# Supplementary Note: Mutations in a 72-residue minibinder against a GCN5-related N-acetyltransferase from *Spirosoma*

The target is a GCN5-related N-acetyltransferase from *Spirosoma*.

Target sequence: MRNTNFRSSNYSLYQFEQQDWMALKRIRLEALRLEPALFGSSLEENARLPDTSWQERLAAHNRAYFGLFLPDGDCIGLSAVTQQINLANSVVLIASYIKKQHRGQGLSKLFYDARIEWAKQHGYAKAIVSHRDTNLVSRAASQRAGFQFTHLTERVWPDGTRSNEWFYELIL

Starting binder, the first parent: MKTALEKGVEVLNQAIRDDDKLEEAVKKYLREAFAVIGGDEEKVEELAEKHKDALKNGDLDALFEAILKAAE

Backbone model:
Amino acid sequence: MRNTNFRSSNYSLYQFEQQDWMALKRIRLEALRLEPALFGSSLEENARLPDTSWQERLAAHNRAYFGLFLPDGDCIGLSAVTQQINLANSVVLIASYIKKQHRGQGLSKLFYDARIEWAKQHGYAKAIVSHRDTNLVSRAASQRAGFQFTHLTERVWPDGTRSNEWFYELIL
Amino acid sequence: MKTALEKGVEVLNQAIRDDDKLEEAVKKYLREAFAVIGGDEEKVEELAEKHKDALKNGDLDALFEAILKAAE
Repeated sequence: MRNTNFRSSNYSLYQFEQQDWMALKRIRLEALRLEPALFGSSLEENARLPDTSWQERLAAHNRAYFGLFLPDGDCIGLSAVTQQINLANSVVLIASYIKKQHRGQGLSKLFYDARIEWAKQHGYAKAIVSHRDTNLVSRAASQRAGFQFTHLTERVWPDGTRSNEWFYELIL
Repeated sequence: MKTALEKGVEVLNQAIRDDDKLEEAVKKYLREAFAVIGGDEEKVEELAEKHKDALKNGDLDALFEAILKAAE
């Protein structure tokens, strides 16, 4: 086990490194394809990005991508944490996805723990998370991780629908 | 001007939450900010190119400060 951050049962969580950009691309595009209503970005826009765009995401110093892996090396989940612009030393938790057949086992906790620990280790004072109003699974997961609701804003989603985005914060 | 900058920060932070390519979000932000003050597309492209490496490296605080100064 070379780059293990966390373990639970038969799953291992690793932070993606530069050589993992293909796995990142594959799982991110799958998430956008299978759960388009949950994300603020579209499959079409992301599918046309050059390989260098995926590699550059892993080179950035102000963010981290995490994957959940089976023992055979298959990536079955993605989540990320990144700095927000001009907000008092804050990160936002983004891009969470777990393949459907692996859901319902509390695996989102592994992602929350890893991202929160990353933010603390990098000196951030606050974490923010948001979700589309219909995403009750993310609401429950965020609340279990200790996040508290702050506000909502209306936005247009990639499907053209205008609806609310719900925001939560955790003081680190 | 201040209100346009605040909206621009919101646009950029939305793109960050969406895990979008930040270069395009920066251009959109600059266009919106400069439309309020009568700026032009050439300056938008100039600032986006000048800070291209900051975008790739995730140096967002430096980018925001540069945008604020350019809008003064």

All structures here were predicted, and every effect on binding is a computed judgement from how a structure prediction model rated the interface; nothing was measured.

## I16R, R17Y and D20H

For the candidate with I16R, R17Y and D20H, binding to the target probably deteriorated, and by a large margin, so the parent was kept. Binder residues I16 and R17 sit on the first helix, and D20 in the loop after it. In the parent, I16 rested against target I85. R17 lay along target V92 and F167 and formed a salt bridge with E165, although target R155, also positive, was close by. D20 hydrogen-bonded to target S41 with the acidic E45 nearby. The model could not place the triple mutant with confidence, so the new side chains have no contacts that can be trusted. Placing a charged arginine where isoleucine had met a greasy target residue may have contributed, but the three mutations cannot be separated.

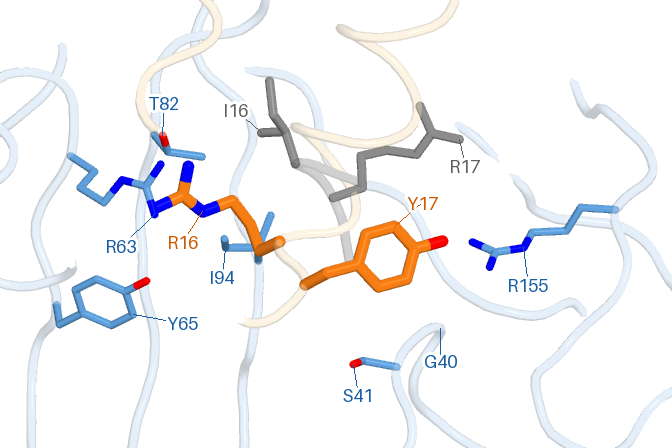
Close-up of I16R and R17Y laid onto the earlier design's pose, with the old side chains in gray, the new ones in orange and target residues including Y65, I94 and R155 in blue. Dashes in these pictures mark polar contacts in a single prediction; the text goes by what most predictions agree on, which may be fewer bonds.

## K21Y and L68E

With K21Y and L68E introduced into the binder, binding to the target was predicted to improve, and this candidate became the new parent. Residue 21 lies in the loop after the first helix. The original lysine made only a glancing contact with target R57, whereas Y21 settled against target L49 and S53 and hydrogen-bonded to E56. A tyrosine ring can offer both surface for packing and a hydroxyl for hydrogen bonding, which may have helped. L68, on the last helix, had no steady contact with the target, and neither did E68. Elsewhere, N13 lost its contact with target Q84, and binder E23 came near the like-charged E56. The share owed to each mutation is unknown.

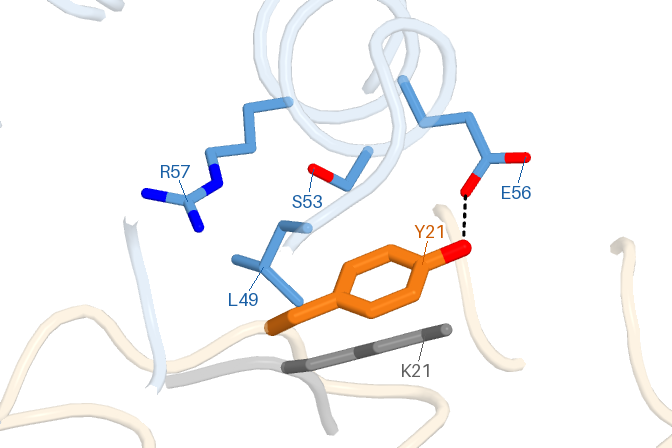
Close-up of K21Y with target residues L49, S53, E56 and R57.

## D19L and L60V

The predicted call for D19L and L60V was reduced binding, and the parent stayed in place. D19 follows the first helix. In the parent it formed salt bridges with target R28 and R57, hydrogen-bonded to Y65 and lay against I94 and A95, while its backbone hydrogen-bonded to R57. L19 kept none of this and touched only target S41. Leucine has no charge to offer two arginines, the likeliest reason for the loss. L60, at the start of the last helix, met target I85 both before and after its change to valine. Binder D20 gained a salt bridge with R28, but K56 lost its own with target E56. The paired mutations leave D19L the suspect rather than the proven cause.

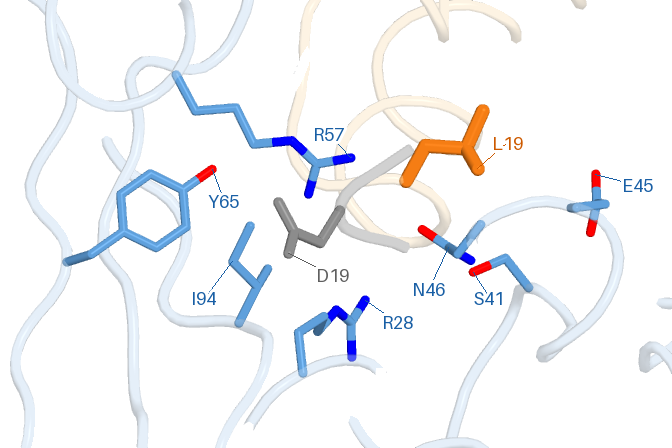
Close-up of D19L with target residues including R28, S41, R57, Y65 and I94.

## Q14R, G58N and A71L

Here is what Q14R, G58N and A71L were predicted to do to the parent together: they raised its affinity. The candidate was carried forward. On the first helix, R14 stayed against target R155, as Q14 had, despite the like charges. In the loop before the last helix, G58 had barely brushed target N62 and I85. N58 rested on I85, its side chain hydrogen-bonded to the backbone of Q83, and its own backbone paired with that of N86. Asparagine supplies a polar side chain that glycine lacks, a plausible source of gain. Position 71 had no steady target contact with either residue. K56 gave up its salt bridge with E56 and gained a backbone hydrogen bond to N62. No single mutation can be credited.

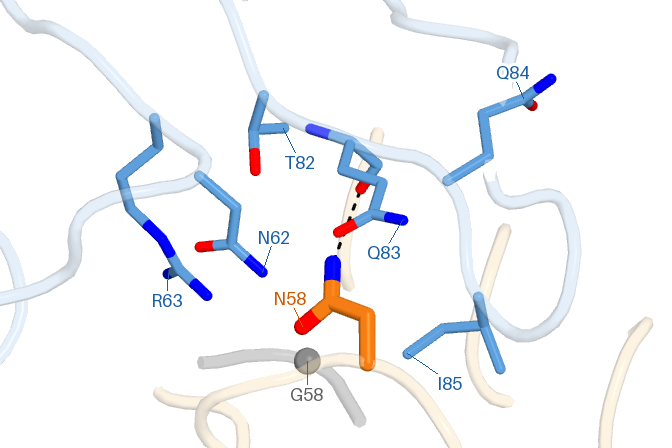
Close-up of G58N with target residues including N62, Q83, Q84 and I85.

## A62E

When A62E was applied, contact with the target was expected to persist essentially unchanged, and the parent was retained. Residue 62 is on the last helix, but neither the small alanine nor the larger, negatively charged glutamate made a steady contact with the target. No other contact changed noticeably. As the only mutation in this candidate, it gives a clean reading: the side chain here probably points away from the target, so its size and charge matter little to the predicted interface.

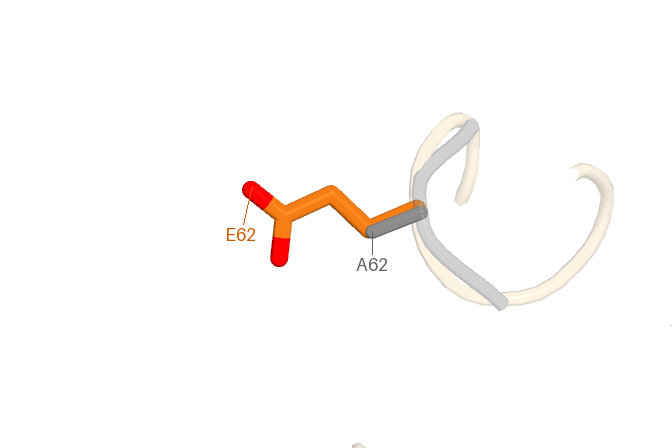
Close-up of A62E, where no target residue is close enough to be drawn.

## D19S, D20L and K56T

Annotation // D19S, D20L, K56T // probably a worse binder. The parent was not replaced. S19 lost both salt bridges, with target R28 and R57, and the hydrogen bond to Y65. In exchange, its backbone hydrogen-bonded to R28 and its side chain to the backbone of A95. L20 lay against target G40, where D20 had hydrogen-bonded to S41. At the end of the third helix, K56 had made a backbone hydrogen bond to target N62; T56 scarcely met A60. N58 also lost its hydrogen bonds to Q83 and N86. Serine can hydrogen-bond but carries no charge for the arginines, which may explain part of the decline, though three mutations changed at once.

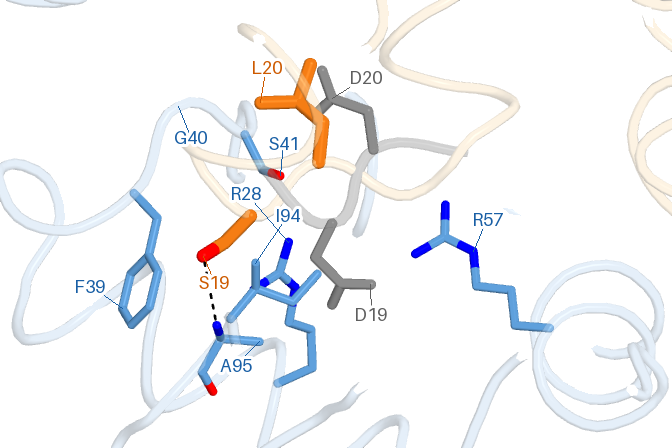
Close-up of D19S and D20L with target residues including R28, S41, R57 and A95.

## L22G

For the L22G candidate, binding to the target probably improved, and it became the parent. Residue 22 ends the loop between the first two helices. L22 had rested on target I85; G22 made only slight contact with E45 and L49. The binder also shifted in its predicted pose. V9 and L12 now met I85, and R17 reached I94, while D19 lost A95 and D20 lost its hydrogen bond to S41. Glycine has no side chain and is unusually flexible, so it may have let the binder reseat. That is tentative, but the gain belongs to this mutation alone.

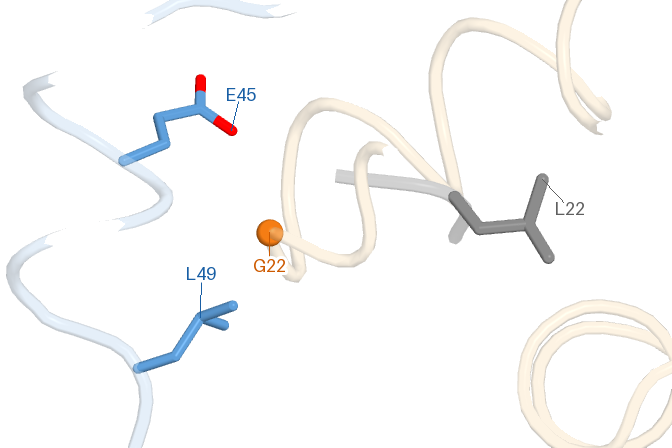
Close-up of L22G, with the old binder laid onto the new pose, and target residues E45 and L49.

## L12M

With L12M introduced into the binder, binding to the target was predicted to weaken severely, and the parent remained. L12, on the first helix, rested against target I85, while M12 barely reached it. Further off, R17 lost I94, the backbone of D18 lost its hydrogen bond to S41, and D20 lost one to N46. Both residues are hydrophobic, so greasiness alone cannot explain the result; the difference in side-chain shape may matter. This was a single mutation, so the predicted loss is its own, though its size exceeds what one weakened contact would suggest.

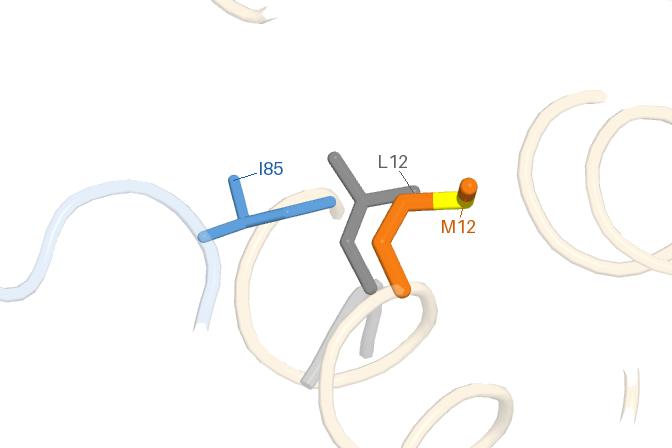
Close-up of L12M with target residue I85.

## Y29S and N58F

The predicted call for Y29S and N58F was a large reduction in binding, so the parent stood. Y29, on the second helix, had only grazed target G40, and S29 had no steady contact. N58 had been far busier: its side chain hydrogen-bonded to target N62 and T82, its backbone also bonded to N62, and it lay against N62 and R63. F58 kept the packing against N62 and R63 but none of the hydrogen bonds. Phenylalanine's side chain has no hydrogen-bonding group, so it could not replace those of asparagine. That makes N58F the likelier culprit, although Y29S was never tested alone.

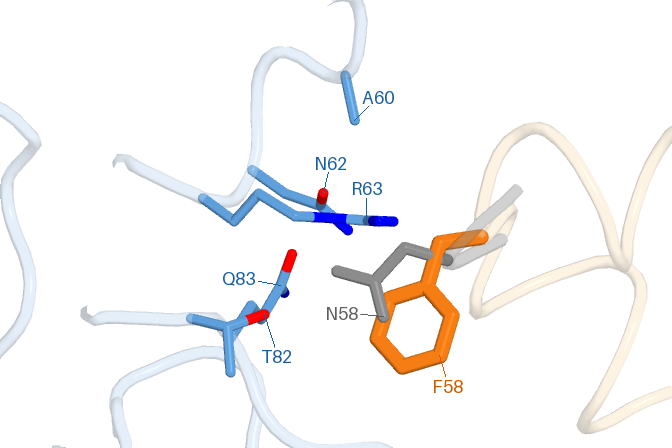
Close-up of N58F with target residues including N62, R63, T82 and Q83.

## R17H and D19Y

Here is what R17H and D19Y were predicted to do to this binder: they lowered its affinity sharply. The parent was unchanged. R17 had lain along target V92, I94 and F167 with a salt bridge to E165. H17 kept V92 and gained a hydrogen bond to S130, but lost the rest. Y19 still touched R28, Y65 and I94, kept its hydrogen bond to Y65 and added A95, yet the salt bridges with R28 and R57 were gone. A neutral tyrosine cannot supply the aspartate's negative charge, which seems a reasonable partial explanation. The two effects remain entangled.

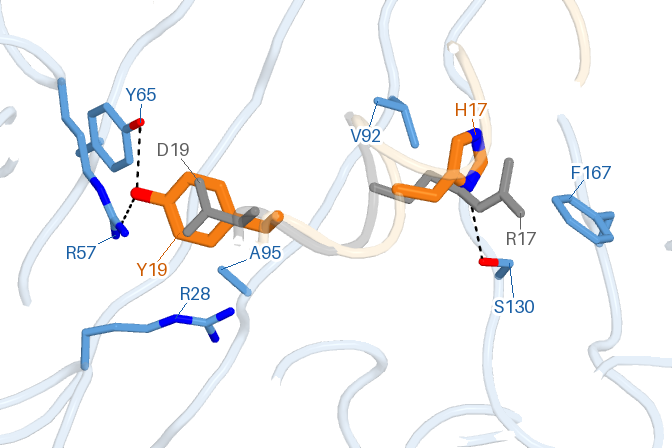
Close-up of R17H and D19Y with target residues including R28, R57, Y65, V92 and S130.

## N13Y and N57I

When N13Y and N57I were applied, contact with the target was expected to weaken greatly, and the parent was kept. N13, on the first helix, touched target Q84 and I85 and hydrogen-bonded through its side chain to the backbone of I85. Y13 held the packing but lost that bond. N57, ending the third helix, had only skimmed A60 and R63; I57 had no steady contact. The pose shifted too: V9 lost I85 and R17 lost I94, while D19 gained a salt bridge with R63. Tyrosine is much bulkier than asparagine and may have forced the shift, but N57I could have contributed.

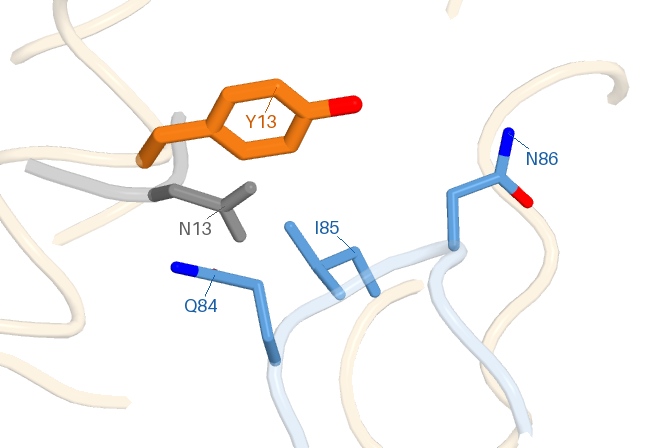
Close-up of N13Y with target residues Q84, I85 and N86.

## R17Q and Y29N

Annotation // R17Q, Y29N // probably a neutral change. The parent was retained. Q17 gave up the salt bridge with target E165 and the contact with F167, but still lay against V92 and I94 and hydrogen-bonded to S130 and E165. Glutamine is uncharged yet long and polar, which may be why it could stand in for arginine. N29 lost only the faint touch on G40 that Y29 had made. D19 no longer packed against R28. Opposing small effects could be hidden in the pair.

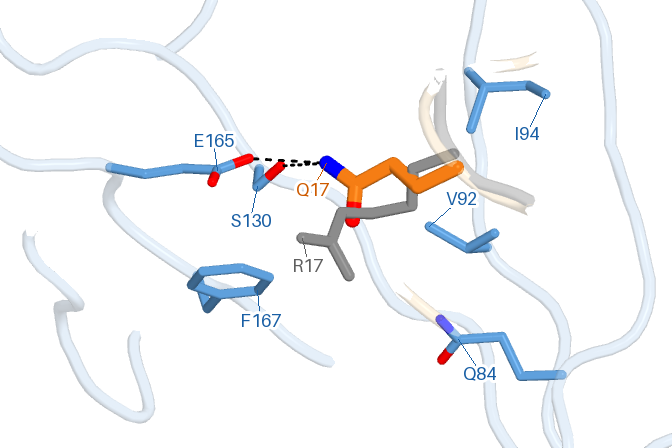
Close-up of R17Q with target residues including V92, I94, S130 and E165.

## R14Q and Y21K

For the candidate with R14Q and Y21K, binding to the target probably persisted unchanged, and the parent stayed. Both mutations restored residues of the starting design. Q14 still rested on target R155, now without the like charge. K21 still lay against R57, but the hydrogen bond Y21 had made to R63 gave way to two positive charges near each other. Lysine's long chain may preserve enough packing to offset this. The result also cautions against crediting the earlier gain to K21Y.

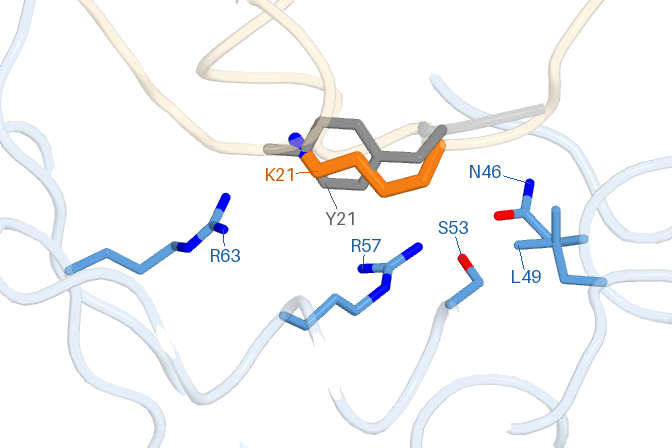
Close-up of Y21K with target residues including L49, S53, R57 and R63.

## R17K and K56R

With R17K and K56R introduced into the binder, binding to the target was predicted to stay about the same, and the parent was not replaced. K17 kept V92, I94 and the salt bridge with target E165, losing only F167. R56 made the same backbone hydrogen bond to target R63 as K56. Both swaps preserved positive charge, which probably explains the small effect. Around them, D18 lost its backbone hydrogen bonds to R28 and S41, while N13 gained one to Q84.

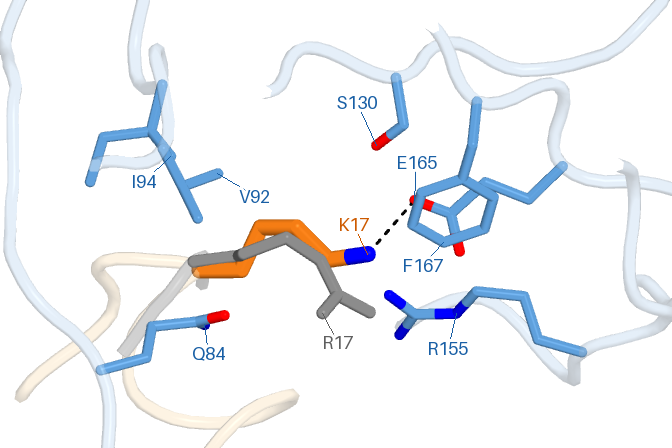
Close-up of R17K with target residues including V92, I94, R155 and E165.

## Y21D

The predicted call for Y21D was a large reduction in binding, and the parent stood. Y21 had rested on target R57 and hydrogen-bonded to R63. D21 lost both, turning to L49 and a hydrogen bond with S53. Aspartate is much shorter than tyrosine or lysine, which may cost it the packing on R57. Its negative charge might have been expected to suit nearby arginines, so the contacts do not fully explain so heavy a loss, but the mutation was tested alone.

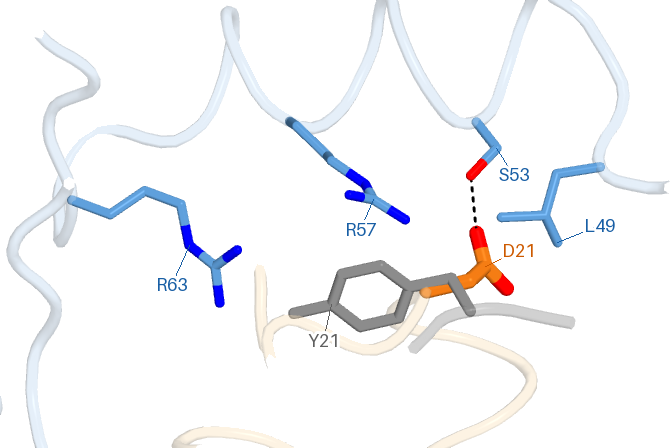
Close-up of Y21D with target residues L49, S53, R57 and R63.

## R17H and L60H

Here is what R17H and L60H were predicted to do to the parent: they lowered its affinity. The parent was kept. H17 again held only V92, losing I94, F167 and the salt bridge with E165. H60 touched the same target residues as L60, namely Q83, Q84 and I85. Histidine is shorter than arginine, lysine or glutamine, which may be why it lost E165. A more polar residue beside I85 could also have hurt, and the pair does not settle which mattered more.

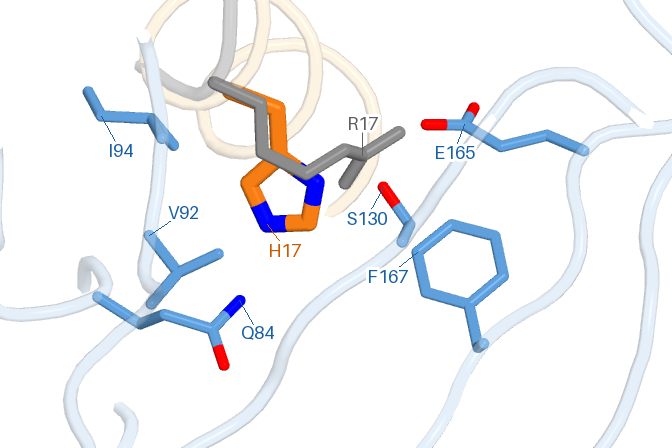
Close-up of R17H with target residues including V92, I94, E165 and F167.

## The final design

The best design was the L22G candidate, which also carried Q14R, K21Y, G58N, L68E and A71L. It was predicted to bind far better than the starting binder.

Final binder sequence: MKTALEKGVEVLNRAIRDDDYGEEAVKKYLREAFAVIGGDEEKVEELAEKHKDALKNNDLDALFEAIEKALE

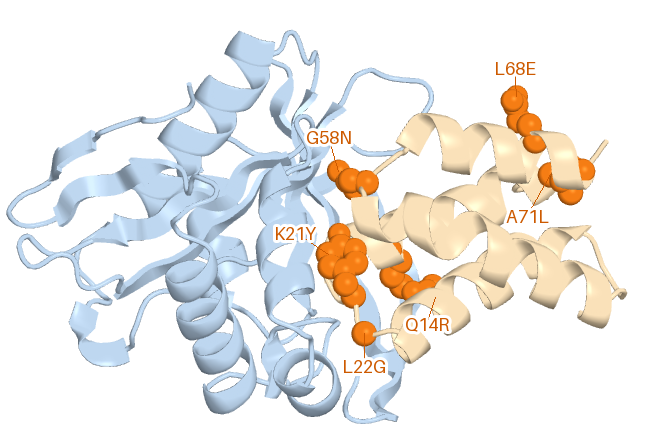
The whole final complex, with the target in pale blue, the binder in pale orange and the side chains that differ from the start as orange spheres.

## What this target wants from a binder

The predictions favor a hydrophobic patch gathered on target I85, built from V9, L12, I16, L60, L63 and F64. L12 is the best-tested member: even methionine was predicted to be costly. N13 adds a hydrogen bond to the I85 backbone, and a bulky tyrosine there is best avoided, though it was tried only alongside N57I.

Around that patch, charge and polarity count. Position 19 favors aspartate, facing target R28 and R57; leucine, serine and tyrosine all appeared in weaker candidates, always with other mutations. Position 17 favors a long side chain that reaches E165 and lies along V92 and I94. Arginine, lysine and glutamine seemed interchangeable, while histidine appeared only in weaker pairs. Position 58 favors asparagine, with its hydrogen bonds to N62 and T82, over phenylalanine, with the same caution about paired mutations.

In the first loop, position 21 accepts tyrosine and probably lysine, but not aspartate, and glycine is preferred to leucine at position 22. Position 62 faces no target residue and appears free to vary.